Engineer: The target is a STAS-like domain-containing protein from Burkholderiaceae, or possibly one domain of it. The site is a mostly helical surface, and the binder is a 70-residue minibinder.

Target sequence: MSAEALILSEVEMVRDDTAHAVTPPKGFYGTRSRAFEFRDQIEHLLDSEAQRIIIEFDGVSATQSFIDELLGVLIVHRGAETVRRLVFKGCSDDLKAIIGFVLNDRIEQLEDANAMRSRH

Starting binder: NEPFDLEEVDSMRRRIMKIYRKYPPELKGKFLAMIRQALKAMLKMTSDPAVKARLRAYIDEVERMQRALQ

How do they meet?

Analyst: Two binder helices cover a nonpolar patch around target Ala97, Ile98 and Phe101, while basic binder side chains pair with acidic residues nearby. All structures and binding outcomes here come from computation, not measurement. Each step is compared with the parent sequence, meaning the best design so far.

Engineer: Does K44Y, in the binder's second helix, reduce binding to the target?

Analyst: Yes, predicted binding drops sharply. Binder Lys44 forms a salt bridge with target Asp94, whereas the tyrosine variant has no reliable placement. A neutral ring cannot replace that charge pair, which may explain the loss. Lysine stays.

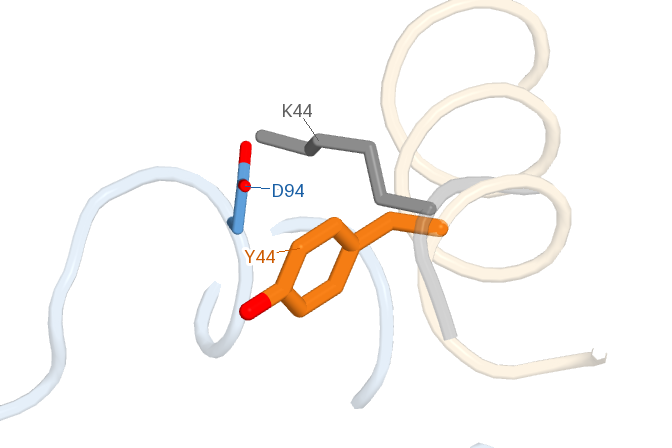
K44Y is overlaid on the parent's pose, with the old side chain in gray, the new one in orange and target Asp94 in blue. The close-ups each come from a single predicted structure, whose polar contacts are dashed; the discussion ignores those that don't recur across predictions.

Engineer: True or false: compared with the parent sequence, F31S in the second helix changes binding very little.

Analyst: False; modelled binding deteriorates greatly. Binder Phe31 rests against target Asn104, and with serine the binding geometry becomes uncertain. A small polar group probably supplies too little nonpolar surface here, and the mutation is dropped.

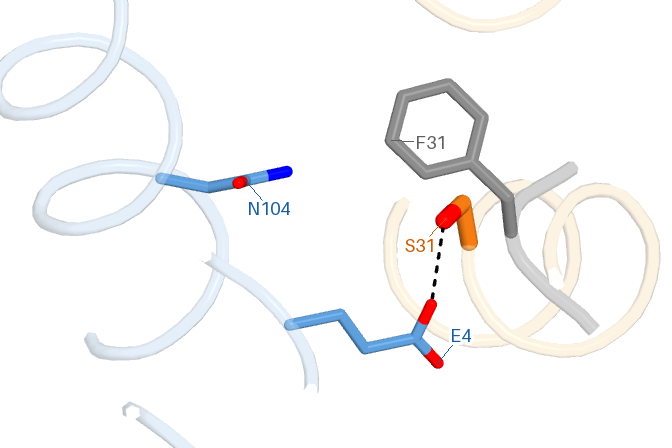
F31S is shown with target Glu4 and Asn104.

Engineer: Describe the predicted binding consequence of F31G.

Analyst: Decline. It is a large one, so the parent stands. Glycine removes the ring that meets target Asn104, and no dependable complex emerges. Lost packing could be responsible, as could glycine's tendency to loosen helices.

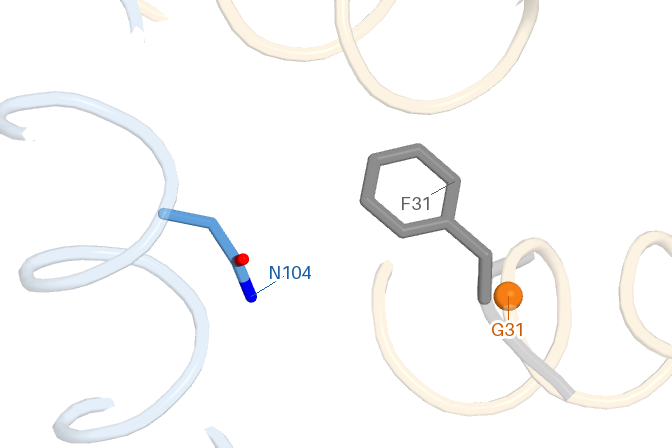
F31G appears beside target Asn104.

Engineer: Could M12G, in the first helix, weaken the interaction?

Analyst: Yes, it is expected to weaken it severely. Binder Met12 lies against target Phe101, which glycine only grazes. Binder Lys18 also loses its salt bridge to target Glu108, and new contacts with target Thr63 and Ser65 do not compensate. The position seems to need nonpolar reach, so methionine remains.

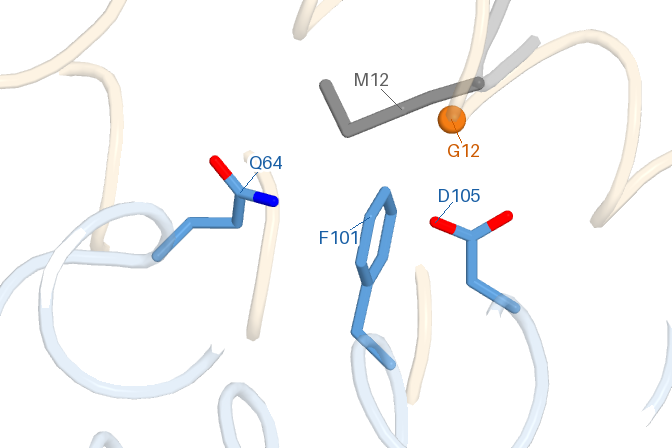
M12G is drawn with target Gln64, Phe101 and Asp105.

Engineer: What does R15D, also in the first helix, do to the strength of the complex?

Analyst: It weakens it greatly in the prediction. Binder Arg15 contacts target Asp105 and Gln109, forming a salt bridge with the former. The variant has no trustworthy pose, plausibly because the charge reversal sets one acid against another. Arginine is retained.

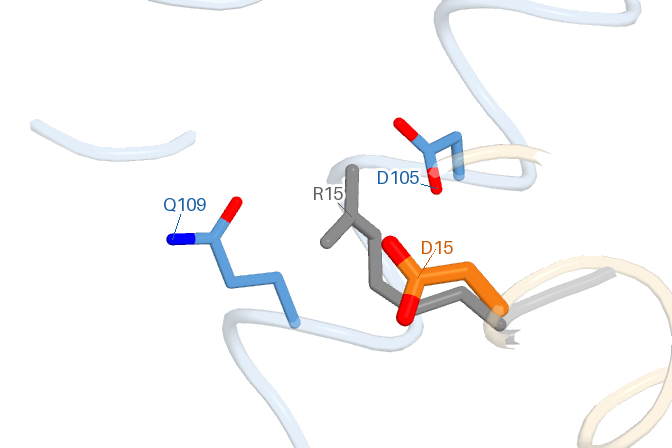
R15D is overlaid on the parent's pose near target Asp105 and Gln109.

Engineer: Is Q37N, in the second helix, predicted to improve on the parent sequence?

Analyst: No, it is a major setback and is discarded. Binder Gln37 touches target Asp93 and Ala97 and hydrogen-bonds to Asp94, while asparagine only brushes Ala97. The binder shifts, trading some contacts for others. The same amide on a chain one carbon shorter apparently cannot reach its partner.

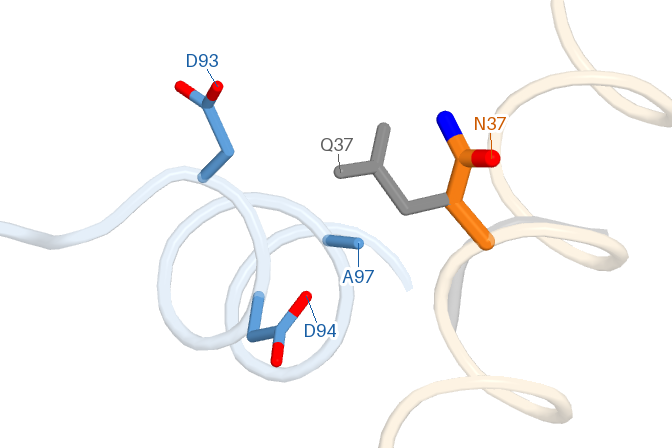
Q37N is shown with target Asp93, Asp94 and Ala97.

Engineer: Does M12D reduce binding to the target?

Analyst: Yes, computed binding falls steeply. The binder adopts a different pose, where its Asp12 forms a salt bridge with target Arg32 and a hydrogen bond with Ser65, replacing methionine's contact with Phe101. Those polar links seem a poor exchange for covering an aromatic ring. The parent is unchanged.

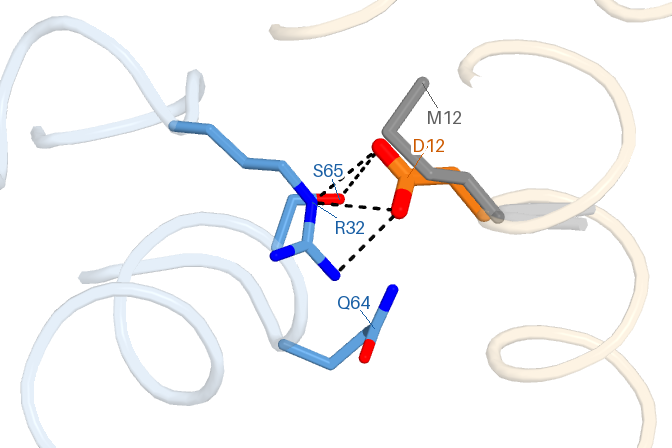
M12D appears with target Arg32, Gln64 and Ser65, with the old binder overlaid on the new pose.

Engineer: True or false: A38I, in the second helix, changes binding very little.

Analyst: False; predicted binding is far worse, and the mutation is set aside. Binder Ala38 sits against target Ala97 and Phe101, but the isoleucine variant cannot be placed with confidence. Its shape may fit this parent poorly, though no reliable contacts confirm that.

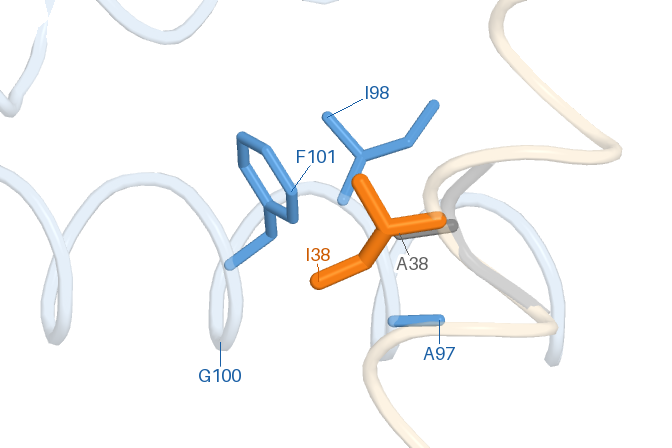
A38I is overlaid on the parent's pose among target Ala97, Ile98, Gly100 and Phe101.

Engineer: What is the predicted consequence of F31I?

Analyst: Improvement. Isoleucine makes less contact with target Asn104 than phenylalanine does, but the pose shifts. Binder Ile19 moves from target Glu108 to Phe101 and Asp105, and binder Glu8 hydrogen-bonds to target Ser65, although binder Ile35 leaves Phe101. A medium-sized nonpolar residue may let the helices settle better. F31I joins the parent sequence.

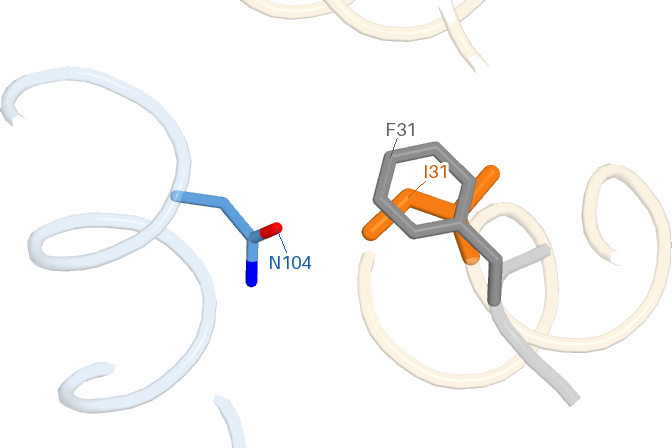
F31I is drawn beside target Asn104.

Engineer: Could P3L, in the binder's N-terminal loop, weaken the interaction?

Analyst: Yes, it is predicted to weaken it. Binder Pro3 skims target Phe28, Gly30 and Thr63. Leucine settles against Phe28, and binder Met42 gains contact with Thr63, so the contacts do not explain the decline. Proline stays; its rigidity may help the loop.

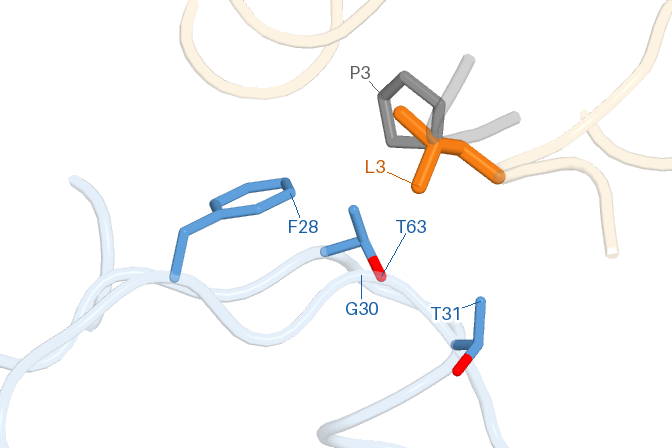
P3L is shown with target Phe28, Gly30, Thr31 and Thr63.

Engineer: What does M42Y, in the second helix, do to the strength of the complex?

Analyst: It greatly weakens the modelled complex. Binder Met42 has only a glancing contact with target Gln64 in this parent, yet tyrosine leaves the pose unresolved. A rigid ring may not fit where a flexible chain does. Methionine is kept.

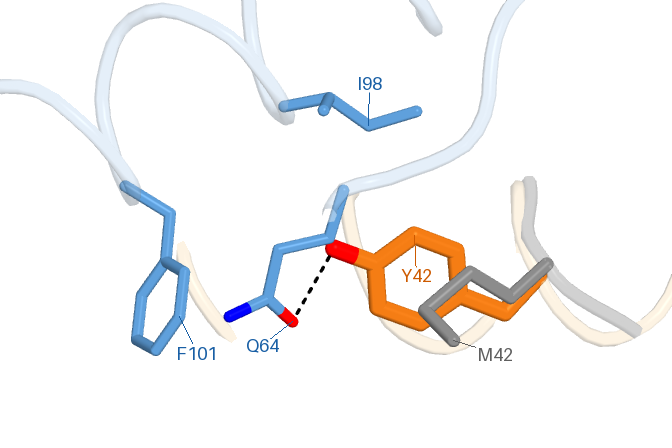
M42Y appears with target Gln64, Ile98 and Phe101.

Engineer: Is Q37K predicted to be an improvement on the parent sequence?

Analyst: No, it is far worse. Binder Gln37 hydrogen-bonds to target Asp94 and leans on Ala97, while lysine yields no convincing arrangement despite the nearby acids. Together with Q37N, this suggests that both glutamine's length and its amide matter, and it remains.

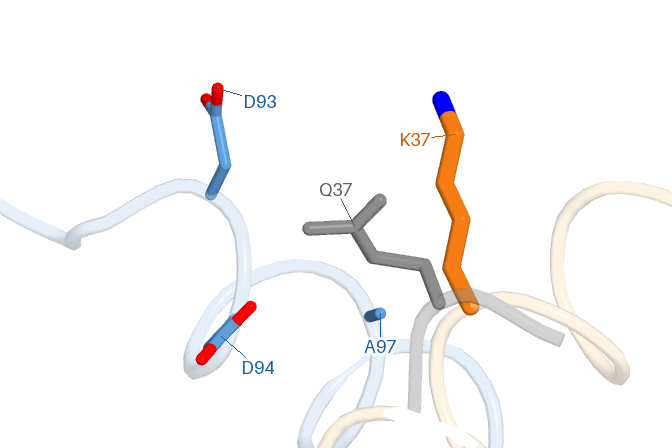
Q37K is drawn with target Asp93, Asp94 and Ala97.

Engineer: Does A38V reduce binding to the target?

Analyst: No, it increases predicted binding. In this parent, binder Ala38 meets target Ala97 and Ile98, and valine keeps both partners, perhaps filling the space more fully. Binder Met12 gains target Gln64, while binder Ala41 loses Ile98. The A38I result belongs to a parent with Phe31, so the contrast need not reflect size alone. A38V is carried forward.

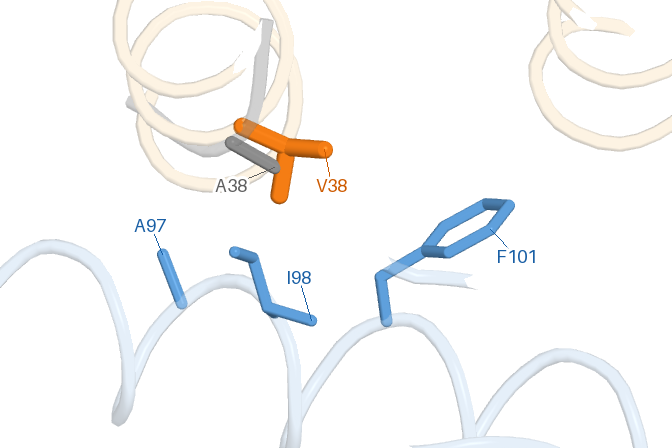
A38V is shown among target Ala97, Ile98 and Phe101.

Engineer: True or false: I35F, in the second helix, changes binding very little.

Analyst: False; computed binding improves. Binder Ile35 has no consistent target contact in this parent, whereas phenylalanine reaches target Phe101. Packing between the two aromatic rings is a plausible reason. Binder Ile19 also moves from Phe101 and Asp105 back to target Glu108. I35F enters the parent sequence.

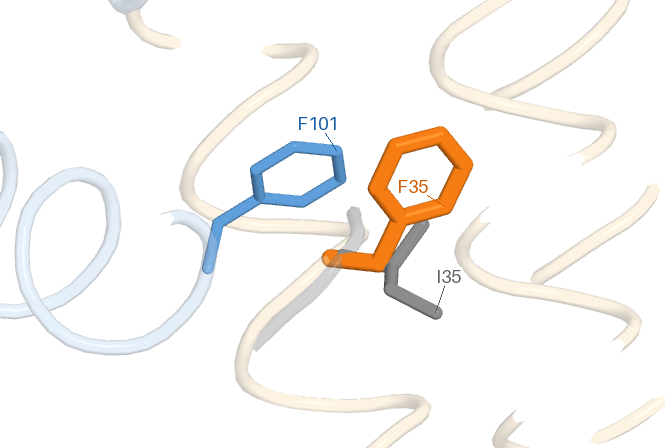
I35F appears beside target Phe101.

Engineer: Give the predicted binding consequence of I31W.

Analyst: Decline. The drop is large, so isoleucine stays. Binder Ile31 scarcely meets target Asn104, while tryptophan presses against target Ile7, Phe101 and Asn104, and binder Ile19 loses Asn104. The bulky ring may disturb its neighbours' fit, so added contact is no guarantee of a gain.

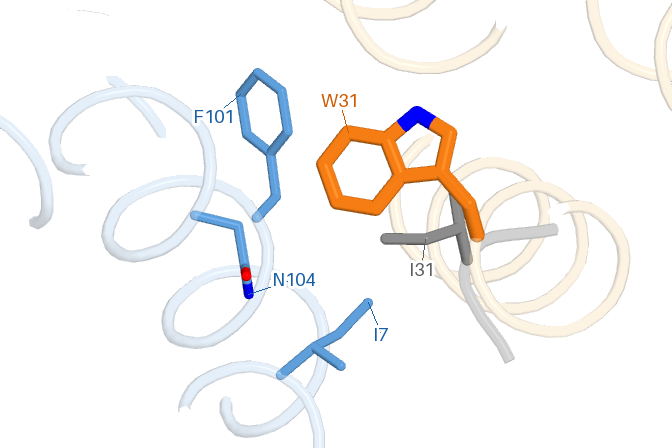
I31W is drawn with target Ile7, Phe101 and Asn104.

Engineer: Could V38L weaken the interaction?

Analyst: Unlikely; predicted binding stays similar. Binder Val38 contacts target Ala97 and Ile98, whereas leucine contacts Ile98 and Phe101. Binder Arg15 and Ile19 also reach Phe101, while binder Phe4 loses target Thr63. It looks like an even trade, and the parent keeps valine.

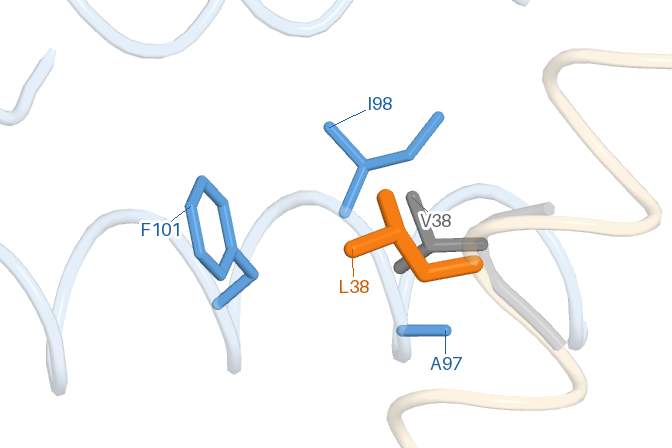
V38L is shown among target Ala97, Ile98 and Phe101.

Engineer: What does M34F, in the second helix, do to the strength of the complex?

Analyst: It is predicted to weaken it severely. Binder Met34 spans target Ala97, Gly100 and Phe101. Phenylalanine keeps these and adds target Ile7, but hydrogen bonds disappear between binder Tyr23 and target Asn104, and between binder Gln37 and target Asp94. The stiffer ring may push those partners out of alignment. Methionine remains.

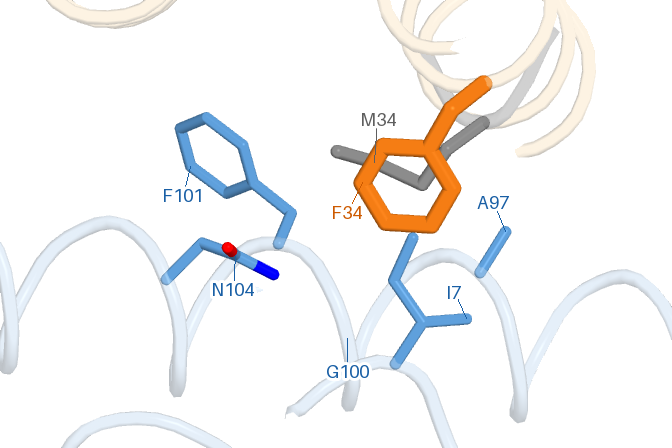
M34F appears with target Ile7, Ala97, Gly100, Phe101 and Asn104.

Engineer: Is Y23I, in the loop between the helices, predicted to improve on the parent sequence?

Analyst: No, it is roughly equal. Binder Tyr23 hydrogen-bonds to target Asn104, while isoleucine instead rests against target Glu4 and Ile7. The new packing may offset the lost bond, and tyrosine stays.

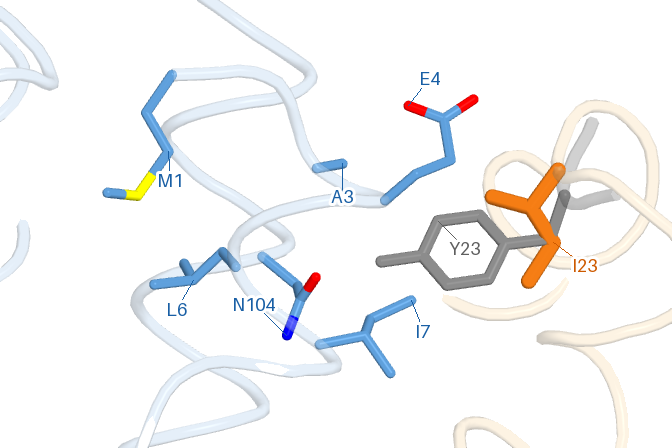
Y23I is drawn with target residues including Glu4, Ile7 and Asn104.

Engineer: Which design is best overall?

Analyst: The one carrying F31I/I35F/A38V. Its predicted binding is far better than the starting design's, and its interface is modelled with confidence.

Final binder: NEPFDLEEVDSMRRRIMKIYRKYPPELKGKILAMFRQVLKAMLKMTSDPAVKARLRAYIDEVERMQRALQ

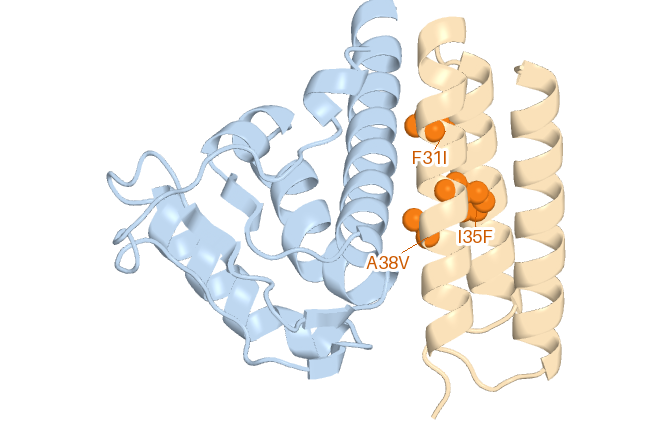
The whole final complex shows the target in pale blue, the binder in pale orange and the F31I/I35F/A38V side chains as orange spheres.

Engineer: What does this target want from a binder?

Analyst: The predictions favor a closely fitted nonpolar centre. Binder Met12, Ile16, Met34 and aromatic Phe35 surround target Phe101. Binder Val38 covers target Ala97 and Ile98, and leucine does about as well at that position. Binder position 31 does best with a medium-sized isoleucine, despite little direct contact. To one side, binder Phe4 and Met45 meet target Thr63.

Around that centre, they favor positive charges and well-placed hydrogen bonds. Binder Arg15 pairs with target Asp105, binder Lys44 with target Asp94, and binder Lys18 and Lys22 with target Asp112, with Lys22 also reaching target Glu108. Binder Gln37 supplies an amide long enough for Asp94, while binder position 23 accepts either tyrosine's hydrogen bond or isoleucine's packing.

On the binder, the predictions argue against reversing the charge at 15, losing it at 44, putting glycine or aspartate at 12, or exchanging Gln37 for asparagine or lysine. They also disfavor tiny residues or tryptophan at 31, aromatic rings at 34 and 42, leucine at 3 and, at least in the starting design, isoleucine at 38. Added bulk appears to help where it reaches the nonpolar patch and leaves the surrounding polar links intact.